# Mutating a nanobody against a gibberellin regulated protein from Malvaceae

Target: MVEAEKKDCASKCAFRCSKSWKPKMCNKTCNTCCQRCNDGCVPPGPTANRDVCTCYAQMKTHGNRYKCP

Starting nanobody, numbered sequentially along the chain: QVQLVESGGSLVQPGGSLRLSCAASGRTDSLNSIGWFRQAPGKEREFVAAIELLVGTINYADSAKGRFTLSRDNTKNTVYLQMNSLKPDDTAVYYCAASVSESDIRRVESYAYWGQGTQVTVSS

Predicted starting complex, target first:
């Protein structure tokens, strides 16, 4: 359940970052964010809104910018 | 630090197609987005299309949806704007622009780097 979803972070992030111009950074940051949230939610693919993943979307930098891709 | 060079602007007939290219060079690793704006005579510069580089999300202006496609060369720092079904109202100087911040990608003010522009003229 939760453990299996967190193990899927790599696959979910690979899909999220599949059109990235910065794939190394996108995958690294995406996986960090996915592991930090108990629901293991990653927006599904490069066109999904971050808001489908509430915990993922709430992580912000000092400039109130999204921390998670 | 970043240089943008547009190419591909031309005279075309209504209904025609044209592909614009924007080659980015320099310290491109700091860029957040690359996009296209256009400016018709006597008008303000307006948003056409842009890509957010981290995720690869593409945004189009309403006037471009369904007719224009933004894409990239996987092996180069080059962005393309494929323009189909061109209309006289598409006549403008087309500018490539790039930003370093996560500001609103539709706003001119979000963009720090600009090319010199390429003229597109749609006339019968």
């Amino acid at each position: 359940m939760v453990e299996a979803e967190k193990k899927d972070c790599a696959s979910k992030c690979a899909f999220r970052c599949s059109k990235s111009w910065k794939p190394k950074m996108c995958n690294k940051t995406c996986n960090t964010c996915c592991q930090r949230c108990n629901d293991g939610c990653v927006p599904p693919g490069p066109t999904a809104n971050r808001d489908v993943c509430t915990c993922y979307a709430q992580m912000k930098t000092h400039g109130n910018r999204y921390k998670c891709p | 630090q970043v240089q943008l060079v547009e190419s591909g602007g031309s005279l075309v007939q209504p209904g025609g197609s044209l592909r614009l290219s924007c080659a980015a060079s320099g310290r491109t690793d700091s860029l957040n987005s690359i996009g296209w704006f256009r400016q018709a005579p006597g008008k303000e510069r307006e948003f056409v299309a842009a890509i957010e580089l981290l995720v690869g999300t593409i945004n189009y202006a309403d006037s471009a949806k369904g007719r224009f496609t933004l894409s990239r060369d996987n092996t180069k720092n080059t962005v393309y704007l494929q323009m189909n079904s061109l209309k006289p109202d598409d006549t403008a100087v087309y500018y490539c622009a790039a930003s370093v911040s996560e500001s609103d990608i539709r706003r001119v003010e979000s963009y720090a780097y600009w090319g010199q522009g390429t003229q597109v003229t749609v006339s019968s």

Every structure and binding outcome here comes from computation rather than measurement.

## 1. V55Y

In the starting nanobody, our first template, Val55 of CDR2 rests against the target's Arg16 and Pro69. Does V55Y strengthen or weaken the complex?

It is predicted to weaken it, so the template stays. The variant has no reliable pose from which to read contacts, but tyrosine may be too bulky here.

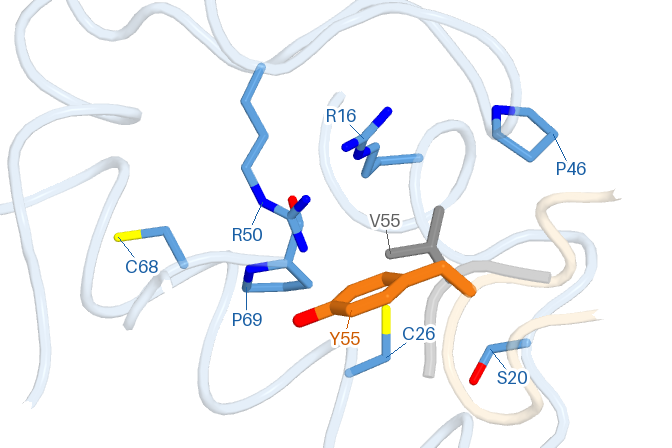
V55Y laid onto the earlier pose near Arg16, Arg50 and Pro69, with the old side chain gray, the new one orange and target residues blue. The close-ups each come from a single predicted structure, whose polar contacts are dashed; the discussion ignores those that don't recur across predictions.

## 2. D29N/G56T

Asp29 in CDR1 makes a backbone hydrogen bond to the target's Lys22, while Gly56 in CDR2 grazes target Lys19 and Ser20. Does D29N/G56T reduce affinity?

Yes, predicted affinity falls sharply, and again the pose is uncertain. Losing a negative charge near lysine or crowding the glycine's space could be responsible, but the two cannot be separated.

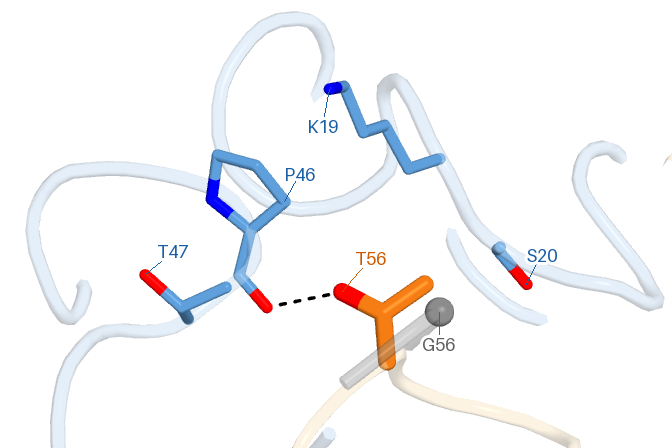
G56T beside the target's Lys19, Ser20, Pro46 and Thr47.

## 3. V55T/G56E

The template's Val55 lies on the target's Arg16 and Pro69, and Gly56 only brushes target Lys19 and Ser20. Is V55T/G56E likely to harm binding?

No, it is predicted to help, and this variant becomes the template. Thr55 makes a backbone hydrogen bond to the target's Arg50 and leans on its Tyr66, while Glu56 finds no lasting partner. Framework Arg72 gains a hydrogen bond to the backbone of target Lys19. The loop seems to settle differently, though neither mutation can be credited alone.

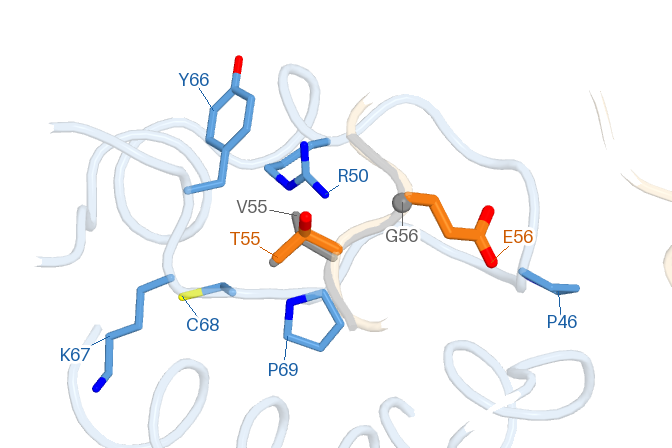
V55T/G56E near the target's Arg50, Tyr66 and Pro69, with the old binder laid onto the new pose.

## 4. N32D

Asn32 in CDR1 has no consistent contact with the target. Does N32D make the complex stronger or weaker?

Much stronger, by prediction, and it is carried into the template. Asp32 forms a salt bridge with the target's Arg65. The nanobody also gains a backbone hydrogen bond from Thr28 to target Trp21, and sets Glu52 against Arg65 and Leu54 against target Pro69. Aspartate adds charge with almost no change in shape, and the new pairing probably steadies both loops.

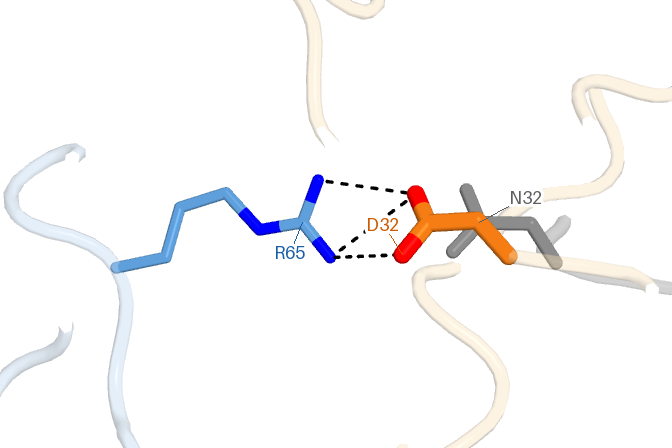
N32D beside the target's Arg65.

## 5. L31A/L53Q

Leu31 in CDR1 has a backbone hydrogen bond to the target's Lys22, and Leu53 in CDR2 lies against target Trp21. Does L31A/L53Q lower affinity?

Yes, computed affinity drops, and the template is unchanged. Ala31 keeps the bond, and Gln53 touches both Trp21 and Lys22. Framework Asn74 gains hydrogen bonds to target Lys19 and Trp21, but the nanobody's Thr28 and Arg72 lose theirs. Giving up both leucines may leave too little hydrophobic surface around the tryptophan.

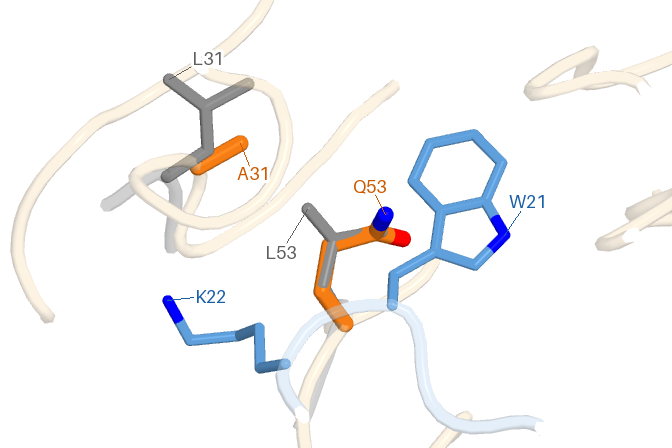
L31A/L53Q with the target's Trp21 and Lys22.

## 6. L31F/T57V

Leu31 bonds to the target's Lys22 through the backbone, and Thr57 in CDR2 has only glancing contact with target Arg50 and Tyr66. Is L31F/T57V likely to be harmful?

No, the model favors it, and both mutations join the template. Phe31 preserves the backbone bond, while Val57 now sits against Tyr66. Replacing a hydroxyl with a methyl plausibly suits that aromatic ring, although the phenylalanine may contribute too.

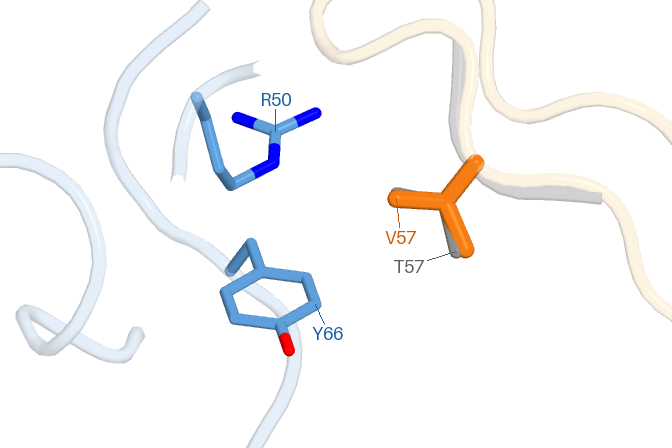
T57V beside the target's Arg50 and Tyr66.

## 7. S30A/S103Y

Ser30 in CDR1 skims the target's Lys22, and Ser103 in CDR3 skims target Arg65. Does S30A/S103Y tighten or loosen the complex?

It loosens the modelled complex and is set aside. Ala30 and Tyr103 remain just as peripheral, and the nanobody's Thr28 loses its backbone bond to target Trp21. The contacts at the mutated positions do not explain the decline.

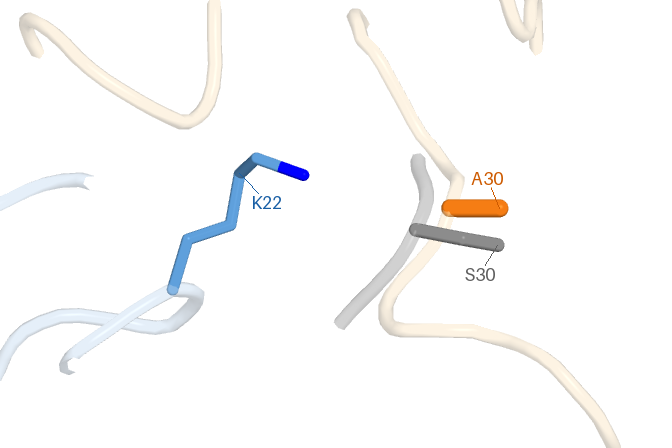
S30A beside the target's Lys22.

## 8. T28I/V57W

Thr28 in CDR1 lies against the target's Trp21 and makes a backbone hydrogen bond to it, while Val57 rests on target Tyr66. Does T28I/V57W cost affinity?

Yes, affinity is expected to decrease. Ile28 and Trp57 still meet the same aromatic partners, but position 28 loses its hydrogen bond. The nanobody's Ala24 also leaves Trp21, and Thr55 loses its bond to target Arg50, although Ser103 gains one to target Arg65. The larger side chains may displace their neighbors.

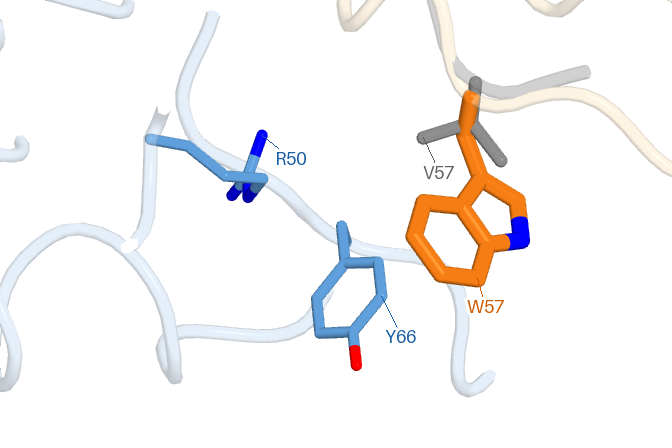
V57W with the target's Arg50 and Tyr66.

## 9. T28S/E102T

Thr28 holds the target's Trp21 by packing and a backbone bond. Glu102 in CDR3 lies against target Thr61 and Arg65, hydrogen bonding to the first and forming a salt bridge with the second. Is T28S/E102T likely to hurt binding?

Yes, the prediction is worse. Ser28 hardly reaches Trp21, and Thr102 only grazes Arg65. The nanobody's Ala24 leaves Trp21 too, while Leu53 picks up target Lys22. Both new side chains are shorter and one drops a charge, so either could account for the loss.

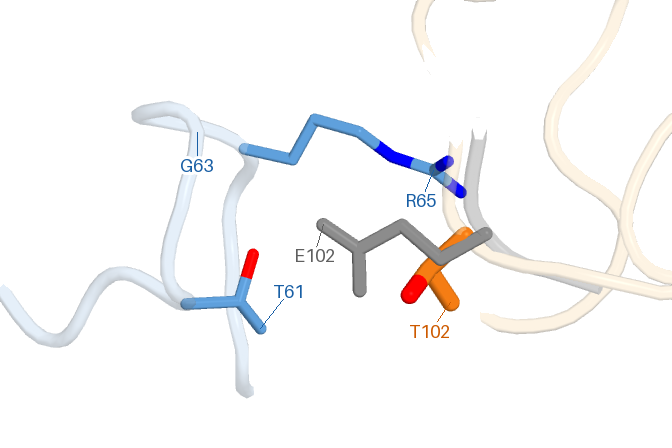
E102T near the target's Thr61, Gly63 and Arg65.

## 10. S30G/V57D

Ser30 lightly touches the target's Lys22, and Val57 sits on target Tyr66. Does S30G/V57D strengthen or weaken the complex?

It weakens the predicted complex greatly. Gly30 and Asp57 keep the same neighbors, but the nanobody's Thr28 comes away from target Trp21, and Leu54 from target Pro69. Glycine may make CDR1 too flexible, and a carboxylate is probably a poor substitute for valine against an aromatic ring.

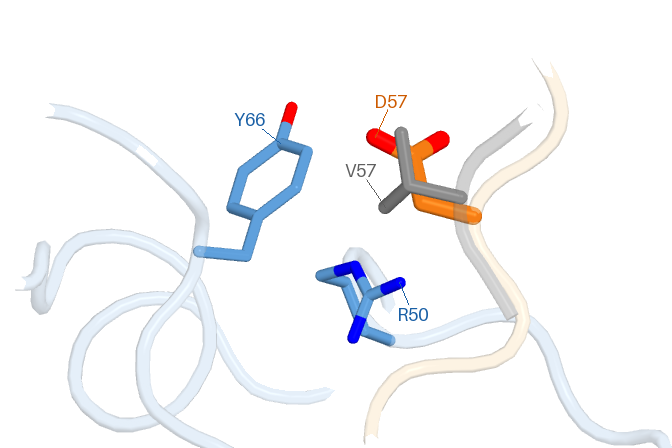
V57D beside the target's Arg50 and Tyr66.

## 11. L53H/I105D

Leu53 rests on the target's Trp21, while Ile105 in CDR3 just reaches target Arg65. Does L53H/I105D reduce affinity?

Yes, modelled affinity drops steeply. His53 touches Trp21 and target Lys22, but the nanobody's Ala24 and Thr28 both lose Trp21. Ser103 gains a backbone bond to Arg65, yet Asp105 makes no stable contact, so an acid near that arginine does not guarantee a salt bridge. Histidine may disturb the fit around the tryptophan.

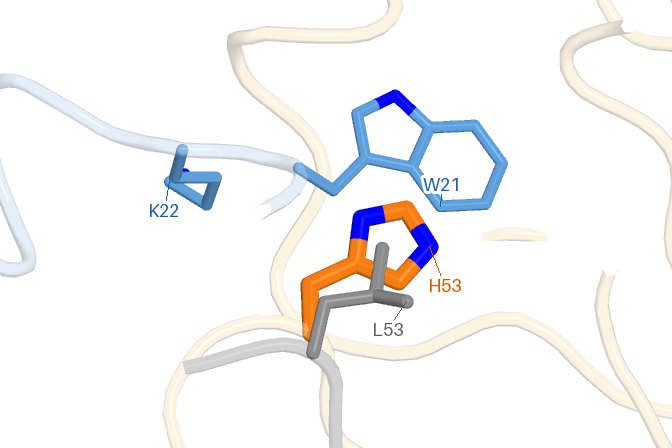
L53H with the target's Trp21 and Lys22.

## 12. S33R

Ser33 in CDR1 sits at the fringe of the target's Arg65. Is S33R likely to be harmful to binding?

Yes, it is predicted to do harm. Arg33 brings a positive charge close to Arg65, making repulsion the likely cause.

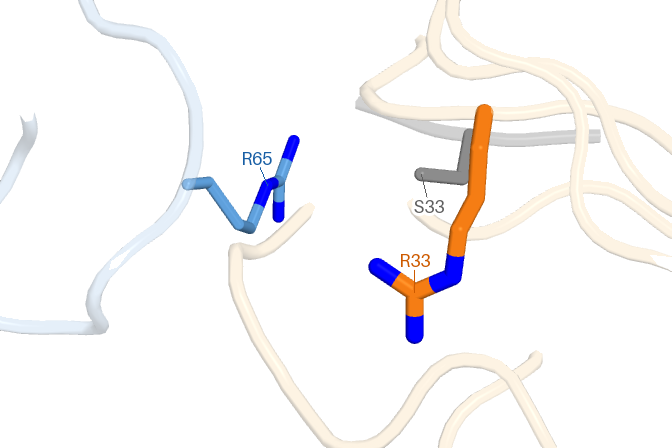
S33R beside the target's Arg65.

## 13. T55L

Thr55 makes a backbone hydrogen bond to the target's Arg50 and leans on target Tyr66. Does T55L leave the complex stronger or weaker?

Far weaker, according to the prediction. Leu55 keeps both contacts, but the nanobody's Asp32 loses its salt bridge to target Arg65, Glu52 stops packing on that arginine, and Thr28 loses its bond to target Trp21. As with tyrosine earlier, extra bulk here may shift the whole binder.

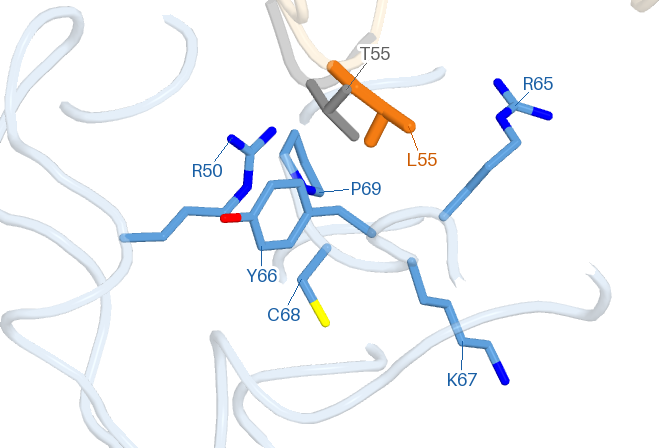
T55L among the target's Arg50, Arg65, Tyr66 and Pro69.

## 14. S33F/L53P

Ser33 brushes the target's Arg65, and Leu53 lies against target Trp21. Does S33F/L53P lower affinity?

Yes, a large decrease is predicted. Phe33 still only brushes Arg65, while Pro53 touches Trp21 and target Lys22. The nanobody's Asp32 switches its salt bridge from Arg65 to Lys22, and the hydrogen bonds from Thr28 to Trp21 and from Glu102 to target Thr61 disappear. A bulky ring or proline's constrained backbone could each drive this rearrangement.

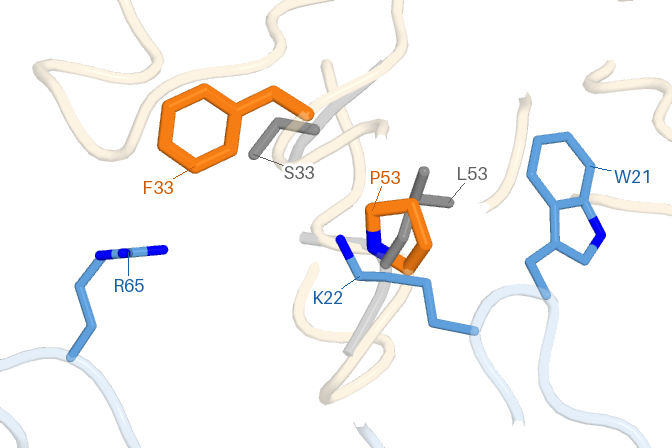
S33F/L53P with the target's Trp21, Lys22 and Arg65.

## 15. L54P/I105L

Leu54 in CDR2 nestles against the target's Met25, Cys26 and Pro69, while Ile105 has slight contact with target Arg65. Is L54P/I105L likely to damage binding?

Yes, severely in the model. Pro54 keeps Met25 and Cys26 but trades Pro69 for target Lys22, and Leu105 has no regular partner. Some new packing appears nearby, but the nanobody's Thr28, Asp29 and Thr55 lose their backbone bonds to the target. Proline is the likelier cause, since it can reshape the loop, though it is not tested alone.

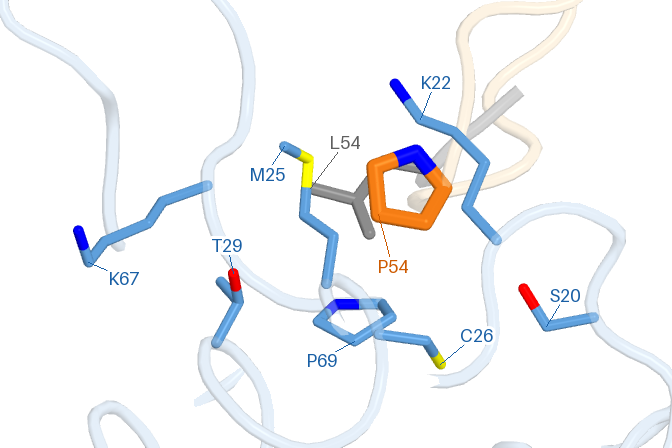
L54P near the target's Lys22, Met25, Cys26 and Pro69.

## 16. L53V/L54T

Leu53 meets the target's Trp21, and Leu54 covers target Met25, Cys26 and Pro69. Does L53V/L54T strengthen or weaken the complex?

The computed complex is much weaker. Val53 touches Trp21 and target Lys22, but Thr54 only skims the patch that leucine covered. The nanobody's Thr55 picks up Pro69, while Thr28 loses its bond to Trp21. Threonine is probably too short and polar for this hydrophobic spot, though valine may share the blame.

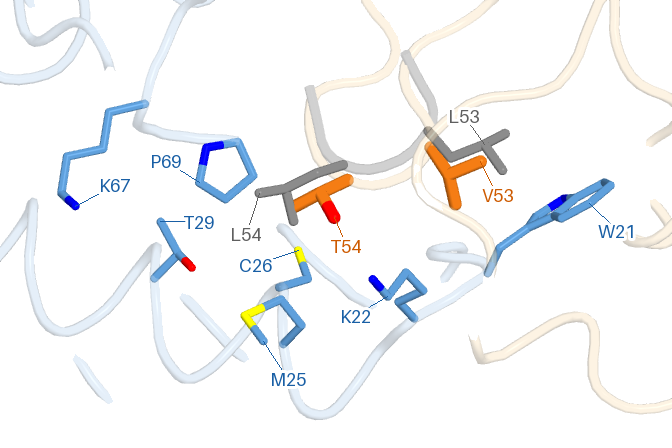
L53V/L54T near the target's Trp21, Met25, Cys26 and Pro69.

## 17. E52Q/L53A

Glu52 in CDR2 lies along the target's Arg65 and forms a salt bridge with it, while Leu53 rests on target Trp21. Does E52Q/L53A reduce affinity?

Yes, predicted affinity falls a long way. Gln52 stays against Arg65 without the salt bridge, and Ala53 touches target Lys22 instead of Trp21. The nanobody's Ala24 and Thr28 also lose Trp21, and new contacts from Phe31 to Trp21 and Val57 to target Arg50 apparently cannot compensate. The lost charge and the lost packing may both matter.

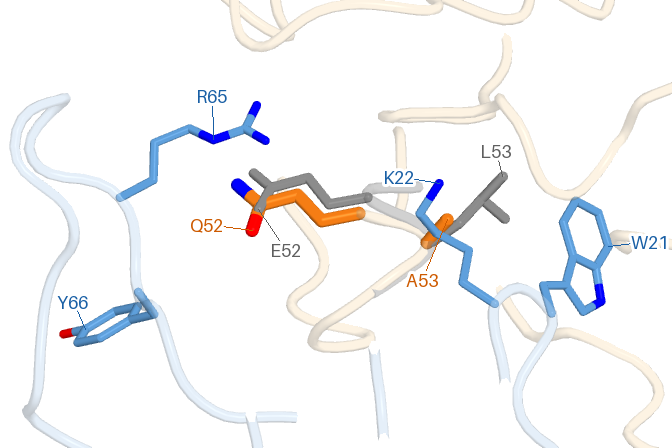
E52Q/L53A with the target's Trp21, Lys22 and Arg65.

## 18. L53H/T55I

Leu53 contacts the target's Trp21, while Thr55 has its backbone bond to target Arg50 and rests on target Tyr66. Is L53H/T55I likely to be harmful?

Yes, it is predicted to be very harmful, and no trustworthy pose emerges. Contacts cannot explain the result, but it agrees with the earlier setbacks involving histidine at 53 and larger side chains at 55.

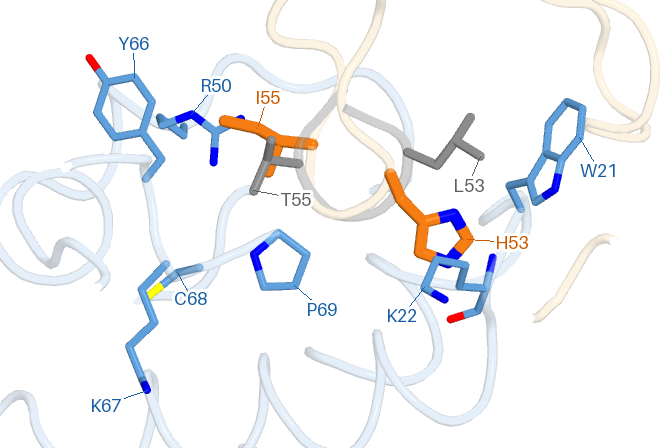
L53H/T55I laid onto the earlier pose, near the target's Trp21, Arg50 and Tyr66.

## 19. V57A/E102V

Val57 sits on the target's Tyr66, and Glu102 has a hydrogen bond to target Thr61 and a salt bridge with target Arg65. Does V57A/E102V tighten or loosen the complex?

It loosens the modelled complex considerably. Ala57 still touches Tyr66, but Val102 scarcely reaches Arg65, and the nanobody's Thr28 loses its bond to target Trp21. Removing the glutamate's polar contacts probably matters, as may the smaller surface at 57.

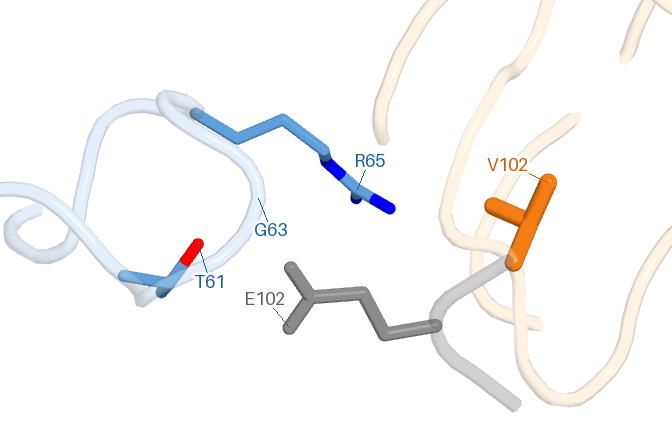
E102V near the target's Thr61, Gly63 and Arg65.

## What does this target want from a binder?

The best design is the template from variant 6, carrying L31F/N32D/V55T/G56E/T57V. It is predicted to bind far better than the starting nanobody, with a confidently modelled interface.

Final sequence: QVQLVESGGSLVQPGGSLRLSCAASGRTDSFDSIGWFRQAPGKEREFVAAIELLTEVINYADSAKGRFTLSRDNTKNTVYLQMNSLKPDDTAVYYCAASVSESDIRRVESYAYWGQGTQVTVSS

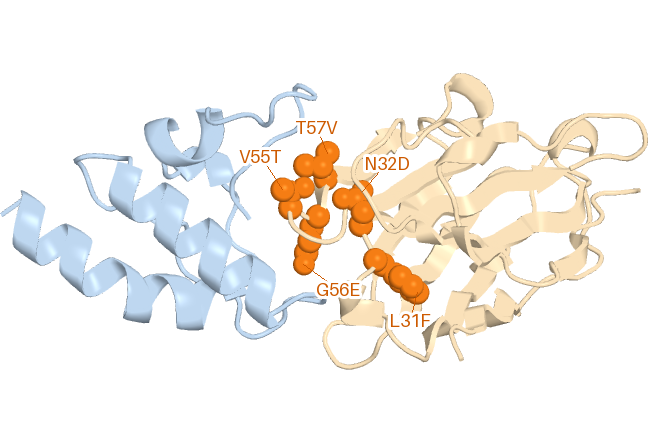
The final complex, with the target pale blue, the binder pale orange and the side chains that differ from the start as orange spheres.

The predictions favor acidic side chains around the target's Arg65, supplied by the nanobody's Asp32, Glu52 and Glu102. Asp32 has the clearest support, because its mutation is tested alone.

They also favor a snug enclosure for the target's Trp21, built from the nanobody's Thr28, Ile34 and Leu53 with framework Ala24, Arg72, Asn77 and Val79. The backbone bond from Thr28 to Trp21 vanishes in many poorer variants, even when the mutations lie elsewhere. Beside it, the nanobody's Asp29 and Phe31 make backbone bonds to target Lys22.

In CDR2, the preferred set is leucine at 54 for the target's Met25, Cys26 and Pro69, a compact threonine at 55 by target Arg50 and Tyr66, and a modest hydrophobe, valine, at 57 against Tyr66.

The predictions argue against positive charge near the target's Arg65 and extra bulk at nanobody position 55. Variants that remove the acid at 52 or 102, or replace Leu53, Leu54 or Val57, also fare worse, though each carries a second mutation that leaves the individual effects uncertain.